# Reading nanobody swaps against YmgB/AriR

The target is the biofilm development protein YmgB/AriR from Enterobacterales: MQIEAEQTVTEISDYLNVRETPTLSEVEILGTVVSGLLSSHYPVSNKAIIEGLVRHLEQETNISNQQGCRNLLELVLLSTQDDVI

The starting nanobody, numbered sequentially along its chain: QVKLQESGGGLVQPGGSLRLSCASSVPISSIAIMGWYRQAPGKQRELVAGILPGGSTIYADSVKGRFTISRDDAKNTVFLQMNSLTTEDTAVYYCNAYLFLGGSLNEYWGQGTQVTVSS

Backbone model:
């Protein structure tokens, strides 16, 4: 986020949203959360995914996987109109 | 545009086998979960099987031990091997995928392929 000089509003927005694609390890975490929702017959919604990621993060002891969960939470929260939660 | 294309449906006798394929227009390594649903006439669509990027699988109780879901990342394809088929397996089978694209998790469906188990 921090840089030496700020760019135009459009370029700053693009810079702050540098990625919209999860990494392969993040896709695997997301698959685990979604599979749990499907097996329990819960709807797959952004809210349910956020709650599932929070639960996954609370149980996770691997530091790299914890960071993957946080990155996914940031991705989902920044990318939806419901981020005003 | 993400597209899912099913194939391998058809008519088979009870006790027979079929193998369904679902080809993806995007790398399946980027898909959070792919799977199969089915819908018989007059019934609600139900989950049959799903497979994750790491190879973990889920199955409906009604198909456990008879159906096997698998993936081939090099071909961008997911398969459903259906053994010991009964007339209750007769349905349209739909490929399904959850993909994080455009900042959100999106659900995609194929067109469906008919499976008919009849003596």
């Amino acid at each position: 986020m921090q840089i030496e000089a700020e760019q135009t509003v459009t370029e700053i927005s693009d810079y702050l949203n540098v990625r919209e694609t999860p990494t392969l390890s993040e896709v695997e975490i997301l698959g685990t959360v979604v599979s749990g929702l499907l097996s329990s017959h819960y709807p797959v919604s952004n809210k349910a995914i956020i709650e599932g990621l929070v639960r996954h993060l609370e149980q996770e002891t691997n530091i790299s996987n914890q960071q993957g969960c946080r990155n996914l939470l940031e991705l989902v929260l920044l990318s939806t109109q419901d981020d005003v939660i | 545009q993400v597209k899912l294309q099913e194939s391998g449906g058809g008519l088979v006798q009870p006790g027979g086998s079929l193998r369904l394929s679902c080809a993806s227009s995007v790398p399946i390594s980027s898909i959070a979960i792919m799977g199969w649903y089915r819908q018989a006439p007059g019934k609600q669509r139900e989950l049959v099987a799903g497979i994750l990027p790491g190879g973990s699988t889920i199955y409906a109780d009604s198909v456990k031990g008879r159906f096997t879901i698998s993936r081939d990342d090099a071909k961008n394809t997911v398969f459903l091997q259906m053994n010991s088929l009964t007339t209750e397996d007769t349905a349209v089978y739909y490929c399904n995928a959850y993909l994080f694209l455009g900042g959100s998790l999106n659900e995609y469906w194929g067109q469906g392929t008919q499976v008919t188990v009849s003596s």

Every structure and binding outcome here is computed rather than measured.

## Serine 30 to threonine, leucine 105 to valine

In the binder, CDR1's Ser30 grazes target Val27, and CDR3's Leu105 rests against target Ile49. What happens when both become beta-branched?

Predicted affinity falls, so the starting design remains the parent. The binder shifts, Thr30 has no steady partner, and Val105 moves to target Glu51 and Val54.

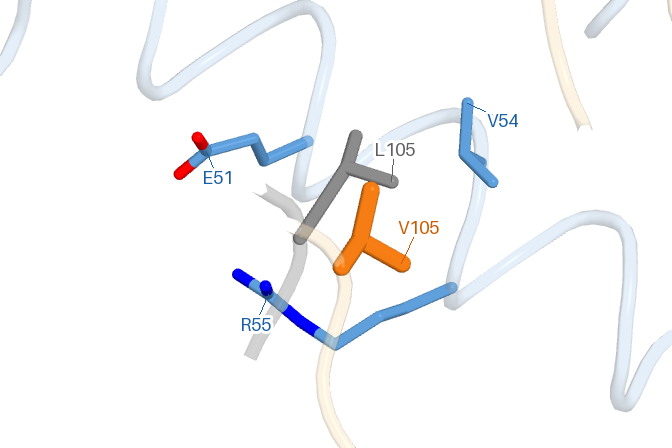
Leucine 105 to valine near target Glu51 and Val54, old binder overlaid on the new pose, with the old side chain gray, the new orange and target residues blue. Here and below, any dashes link polar atoms that lie close in one sampled model; only those that persist from model to model count as bonds in the text.

## Serine 30 to methionine, isoleucine 33 to threonine, proline 53 to phenylalanine

Ser30 and CDR2's Pro53 skim target Val27, while Ile33 covers target Val34, Ser35 and Leu38. Can bulk at the edges offset a polar residue at 33?

The variant is far less likely to bind, by the model, and is dropped. No reliable pose emerges; weaker hydrophobic packing at 33 is one possible cause.

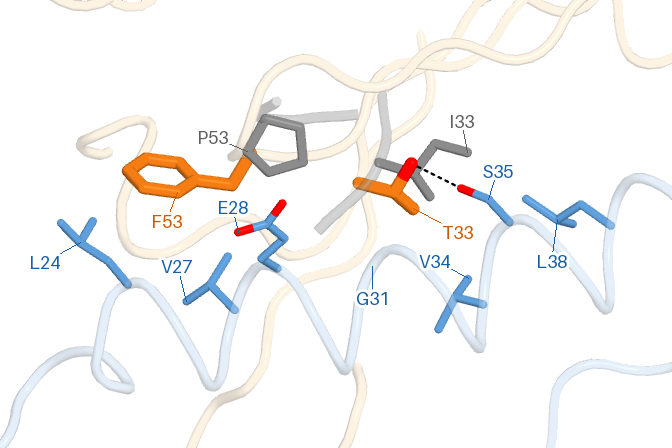
Isoleucine 33 to threonine and proline 53 to phenylalanine, with target Val27, Val34 and Leu38.

## Isoleucine 31 to threonine, phenylalanine 100 to alanine, leucine 105 to lysine

Ile31 brushes target Val27, Phe100 fits against target Pro22, Leu30, Leu75 and Val76, and Leu105 meets target Ile49. Are these greasy side chains dispensable?

Replacing them is predicted to be very harmful, and the parent stays. With no trustworthy pose, we can only suspect that lost nonpolar packing matters.

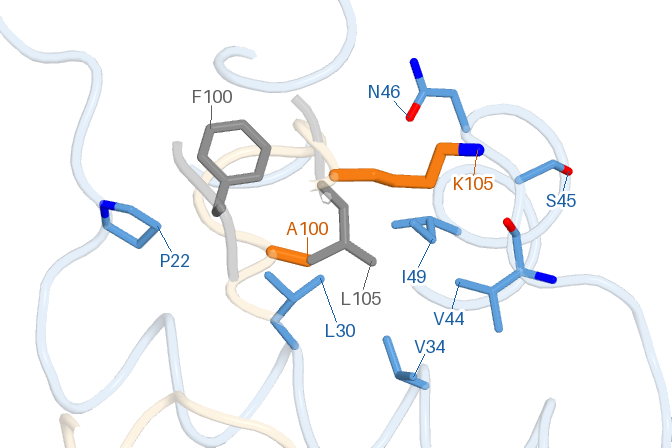
Phenylalanine 100 to alanine and leucine 105 to lysine, overlaid on the parent's pose near target Leu30 and Ile49.

## Serine 30 to threonine, leucine 52 to proline, leucine 105 to valine

CDR2's Leu52 lies against target Gly31 and Thr32. What does proline here do alongside the opening pair of swaps?

Predicted affinity rises, making this the new parent. In a shifted pose, Pro52 keeps target Gly31, while Val105 touches target Leu30 and Ile49 and hydrogen-bonds through its backbone to target Asn46. Only Pro52 separates this from the first variant; its compact ring may seat better against glycine.

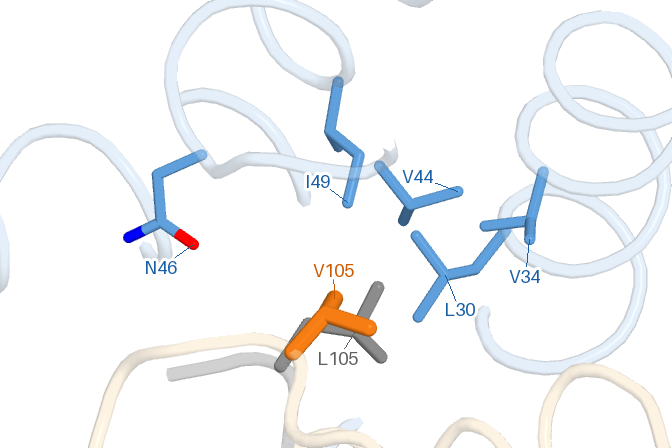
Leucine 105 to valine, with target Leu30, Asn46 and Ile49.

## Isoleucine 31 to tyrosine, glycine 103 to isoleucine

Ile31 has only a glancing contact with target Val27, and Gly103's backbone bonds to target Asn46 and Ser79. Is there room for larger residues?

The pair is predicted to weaken binding sharply and is discarded. Tyr31 hydrogen-bonds to target Glu26, but the binder moves: Ile103 loses target Asn46, Ala32 loses target Leu30, and Ile33 loses target Ser35 and Leu38. The new contacts apparently cannot repay those losses.

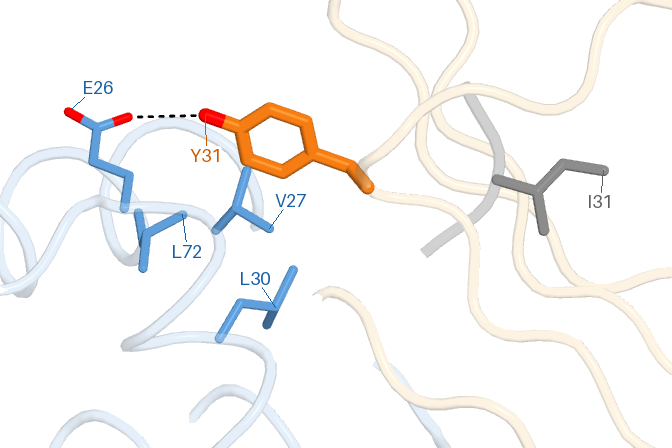
Isoleucine 31 to tyrosine near target Glu26, Val27 and Leu30, old binder overlaid on the new pose.

## Threonine 30 to serine, phenylalanine 100 to arginine, glycine 103 to phenylalanine

Thr30 grazes target Leu24 and Val27, Phe100 fills the patch around target Leu75, and Gly103 supplies backbone bonds. How do added charge and bulk fare?

Predicted affinity plunges, leaving the parent in place. No convincing pose forms, perhaps because arginine suits the oily patch poorly or Phe103 crowds the loop.

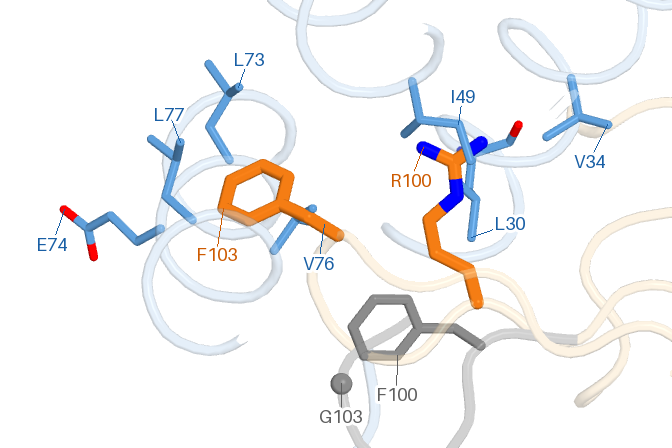
Phenylalanine 100 to arginine and glycine 103 to phenylalanine, overlaid on the parent's pose near target Leu30 and Val76.

## Phenylalanine 100 to leucine, valine 105 to leucine

Phe100 and Val105 both touch target Leu30, within their respective hydrophobic patches. Can leucine do both jobs?

The swaps are predicted to be harmless, though without gain, so the parent stays. Leu100 retains target Pro22, Leu30 and Val76, and Leu105 retains target Asn46 and Ile49. An aromatic ring seems unnecessary at 100.

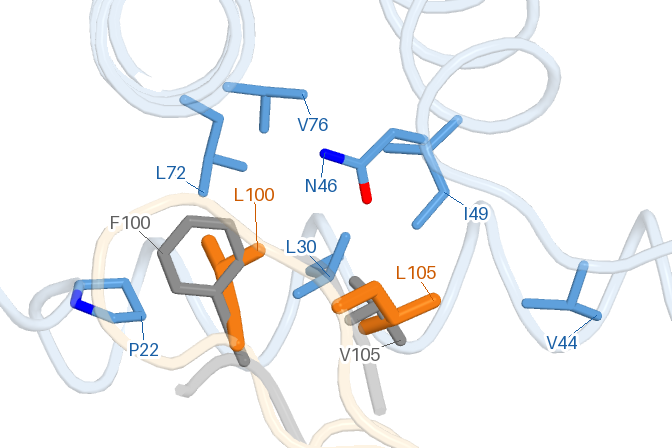
Leucines at 100 and 105, with target Pro22, Leu30, Ile49 and Val76.

## Proline 53 to alanine, serine 104 to tyrosine

Pro53 now leans on target Val27 and Glu28, while Ser104 just reaches target Asn46. What comes of trimming one and enlarging the other?

Predicted affinity holds steady, and neither swap is kept. Ala53 preserves both contacts; Tyr104 lies against target Asn46 and hydrogen-bonds to target Asp83. An extra bond need not pay, possibly because it merely replaces water.

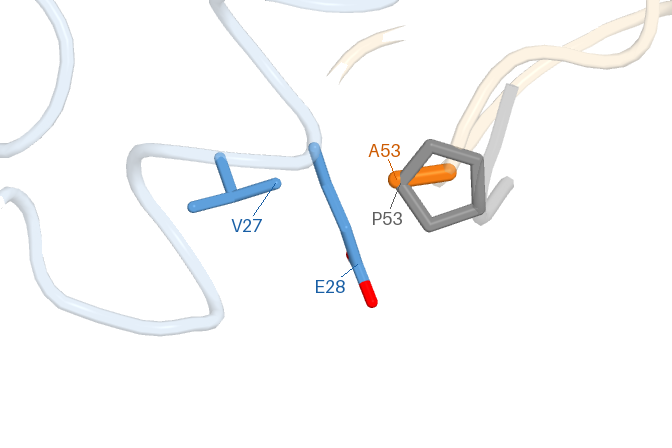
Proline 53 to alanine, with target Val27 and Glu28.

## Glycine 54 to threonine, isoleucine 58 to tryptophan, valine 105 to threonine

In CDR2, Gly54 skims target Glu28 and Ile58 meets target Leu38. Val105 contacts target Leu30, Asn46 and Ile49. Will two hydroxyls and a large ring fit?

By the model, binding becomes much less likely, so the parent stands. No dependable pose results; crowding at 58 or polarity at 105 could contribute.

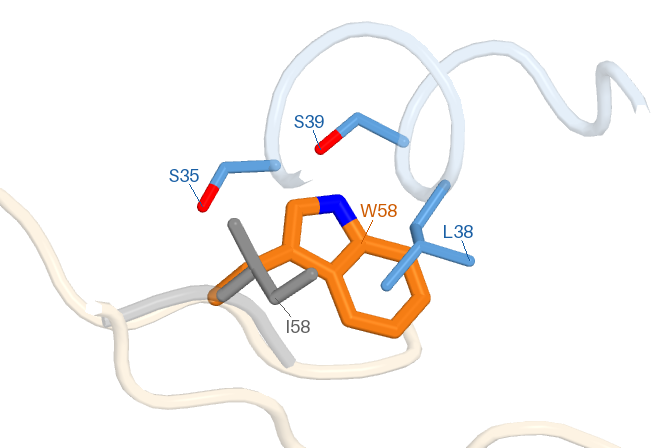
Isoleucine 58 to tryptophan, overlaid on the parent's pose near target Ser35, Leu38 and Ser39.

## Glycine 54 to lysine, isoleucine 58 to glutamate, phenylalanine 100 to tyrosine

Gly54 sits by target Glu28, Ile58 on target Leu38, and Phe100 between target Pro22 and Leu30. What do polar replacements offer?

They are predicted to weaken binding and are set aside. Lys54 lies against target Glu28, Glu58 hydrogen-bonds to target Ser39, and Tyr100 to target Leu75's backbone. However, 58 loses target Leu38 and 100 loses target Leu30, probably a poor trade.

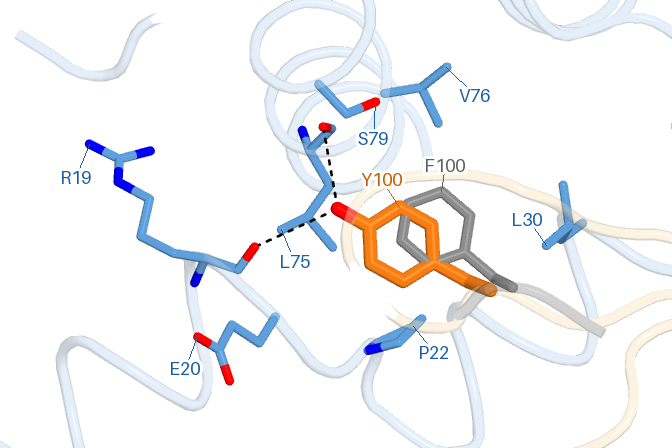
Phenylalanine 100 to tyrosine, with target Pro22, Leu30 and Leu75.

## Isoleucine 31 to asparagine, tyrosine 98 to phenylalanine, phenylalanine 100 to tyrosine

Ile31 borders target Val27, CDR3's Tyr98 covers target Val34, Leu38 and Val44, and Phe100 adjoins target Leu75. Does moving a hydroxyl and adding an amide matter?

Predicted affinity falls steeply, and the parent is retained. Without a credible pose, contacts cannot explain why.

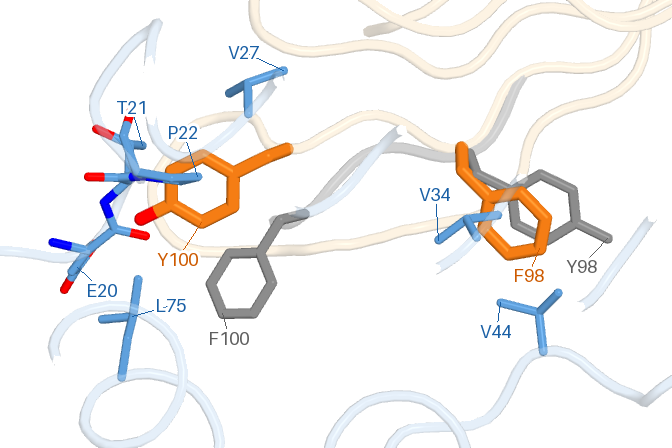
Tyrosine 98 to phenylalanine and phenylalanine 100 to tyrosine, overlaid on the parent's pose near target Val34 and Leu75.

## Threonine 30 to serine, phenylalanine 100 to leucine, glutamate 107 to glutamine

Thr30 brushes target Leu24 and Val27, Phe100 occupies its hydrophobic patch, and CDR3's Glu107 has no lasting partner. What follows from these conservative swaps?

The combination is predicted to be harmful and is not adopted. Ser30 loses target Leu24, Gln107 stays unengaged, and Leu100 holds only target Leu30. Leucine's fit may depend on the accompanying swaps.

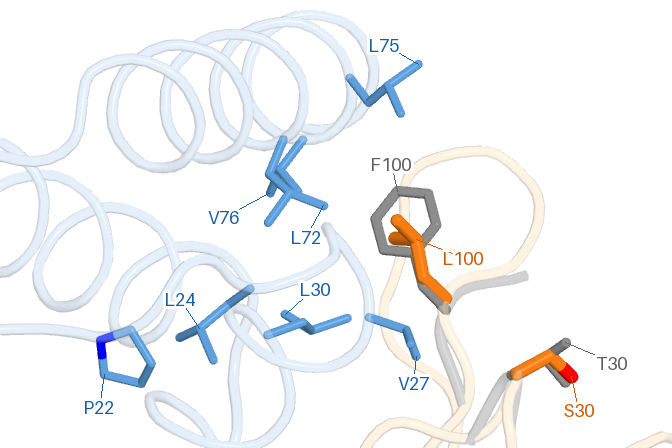
Phenylalanine 100 to leucine and threonine 30 to serine, with target Val27, Leu30 and Leu75.

## Phenylalanine 100 to leucine, glycine 102 to arginine

Phe100 touches target Pro22, Leu30, Leu75 and Val76, whereas Gly102 makes no stable contact. How does leucine fare with an arginine nearby?

This variant is more likely to bind, by the model, and becomes the parent. Leu100 keeps all those partners, Arg102 grazes target Glu20 and Ser79, and Val105 trades target Leu30 for Val44 and Ser45. Attraction to the acidic glutamate may help, although arginine is not tested alone.

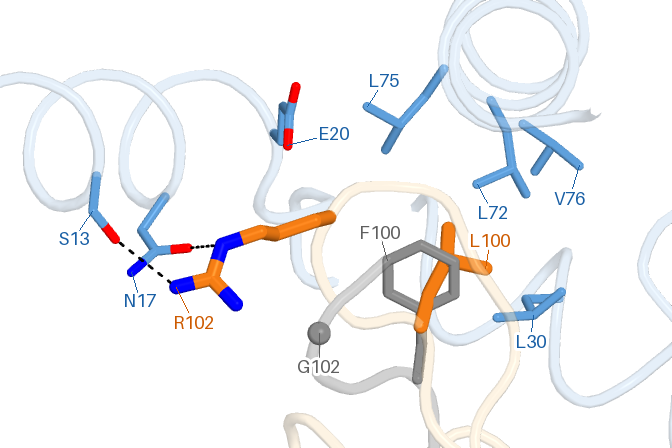
Phenylalanine 100 to leucine and glycine 102 to arginine, with target Glu20, Leu30 and Leu75.

## Glycine 54 to aspartate, leucine 100 to arginine, arginine 102 to lysine

Gly54 neighbors target Glu28, Leu100 nestles against target Leu30, and Arg102 approaches target Glu20. What does rearranging charge do?

It is predicted to weaken binding greatly, so the parent stays. The pose is unresolved. Arg100 again brings charge to a nonpolar patch, and Asp54 might repel target Glu28.

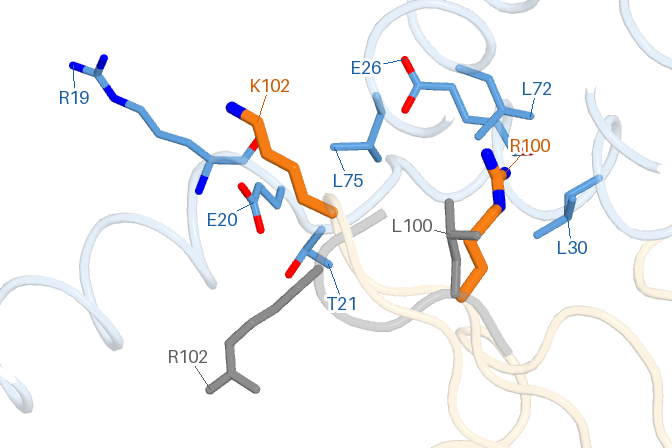
Leucine 100 to arginine and arginine 102 to lysine, overlaid on the parent's pose near target Glu20 and Leu30.

## Isoleucine 33 to arginine, proline 52 to arginine

Ile33 covers target Val34, Ser35 and Leu38, and Pro52 sits on target Gly31. Can this helix face take arginines?

Predicted affinity drops heavily, and both are rejected. No reliable pose appears, plausibly because long, charged side chains fit this close, uncharged surface badly.

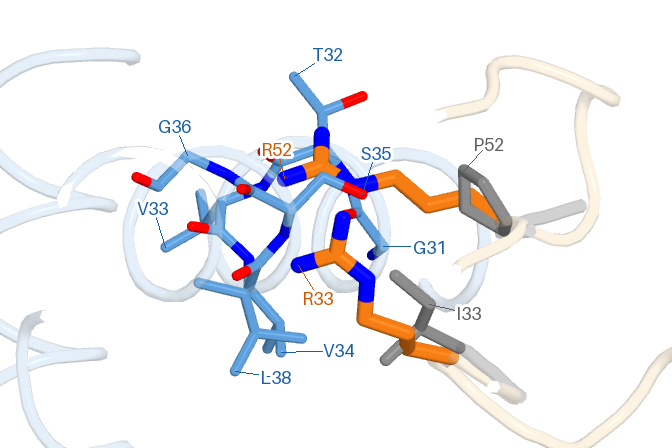
Arginines at 33 and 52, overlaid on the parent's pose near target Gly31, Val34 and Leu38.

## Leucine 101 to isoleucine, serine 104 to isoleucine, glutamate 107 to glutamine

Leu101 and Glu107 lack steady partners, while Ser104 hydrogen-bonds to target Ser79. What happens when these CDR3 residues change together?

The swaps are predicted to be helpful and carry forward. Ile101 brushes target Glu20, Ile104 brushes target Asn46 and Ser79, and Gln107 remains free. Val105 loses target Val44, but Arg102 gains a salt bridge to target Asp14 and a backbone bond with target Glu20. The benefit may be indirect, through better placement of the loop.

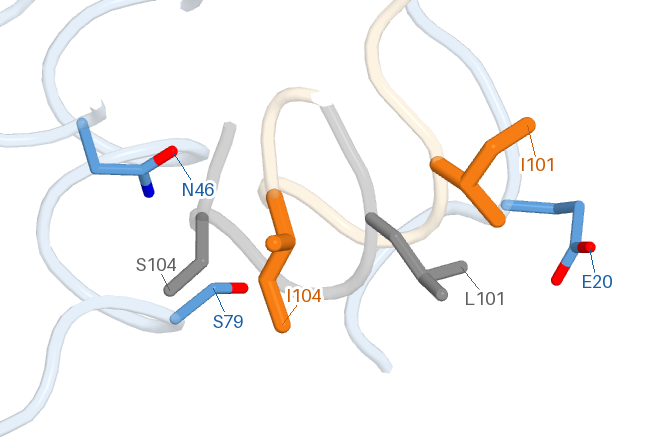
Isoleucines at 101 and 104, with target Glu20, Asn46 and Ser79.

## Alanine 32 to arginine, proline 53 to methionine, valine 105 to isoleucine

Ala32 contacts target Leu30, Pro53 target Val27 and Glu28, and Val105 target Ser45, Asn46 and Ile49. Can all three grow?

The variant is far less likely to bind, by the model, and the parent stands. No pose is convincing; arginine beside target Leu30 is a plausible culprit.

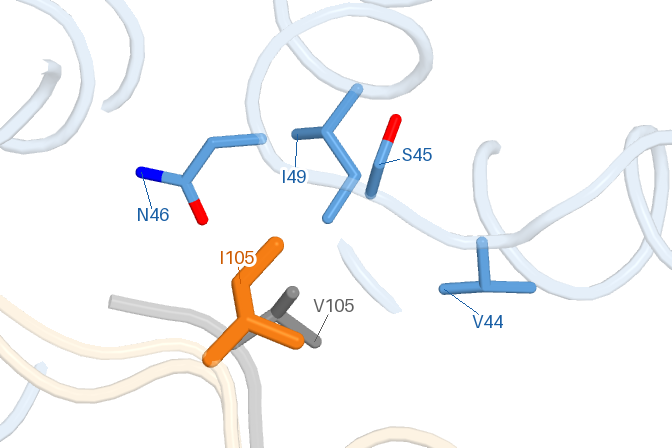
Valine 105 to isoleucine, overlaid on the parent's pose near target Ser45, Asn46 and Ile49.

## What this target wants

The best design carries Thr30, Pro52, Leu100, Ile101, Arg102, Ile104, Val105 and Gln107, and its predicted affinity is far above the start's: QVKLQESGGGLVQPGGSLRLSCASSVPISTIAIMGWYRQAPGKQRELVAGIPPGGSTIYADSVKGRFTISRDDAKNTVFLQMNSLTTEDTAVYYCNAYLLIRGIVNQYWGQGTQVTVSS

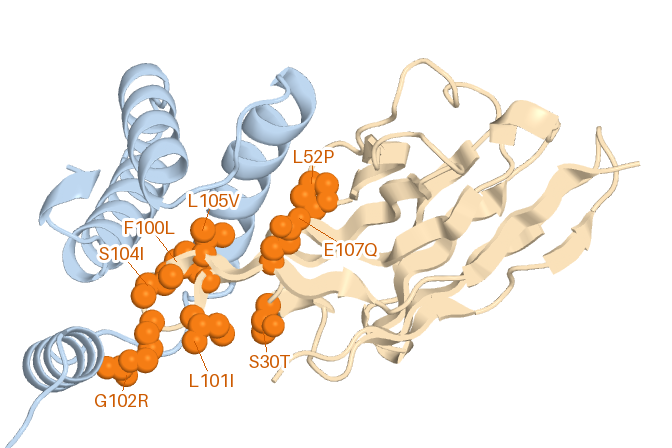
The final complex, target pale blue and binder pale orange, with side chains that differ from the start as orange spheres.

The predictions favor hydrophobic coverage of the target's helices. Binder Ile33, Ile58, Tyr98 and framework Leu47 gather around target Leu38, while compact Ala32 and Pro52 meet target Leu30 and Gly31. Position 100 suits leucine or phenylalanine against target Pro22, Leu30, Leu75 and Val76, and 105 suits valine or leucine against target Ile49.

At the rim, the model favors Arg102, which forms salt bridges with target Asp14 and Glu20, and backbone bonds from binder Gly103 and Val105 to target Asn46.

The predictions discourage charge at 32, 33, 52 or 100, bulk at 103, and trading nonpolar packing for hydrogen bonds. Because the swaps come in groups, these warnings are inferences about individual positions.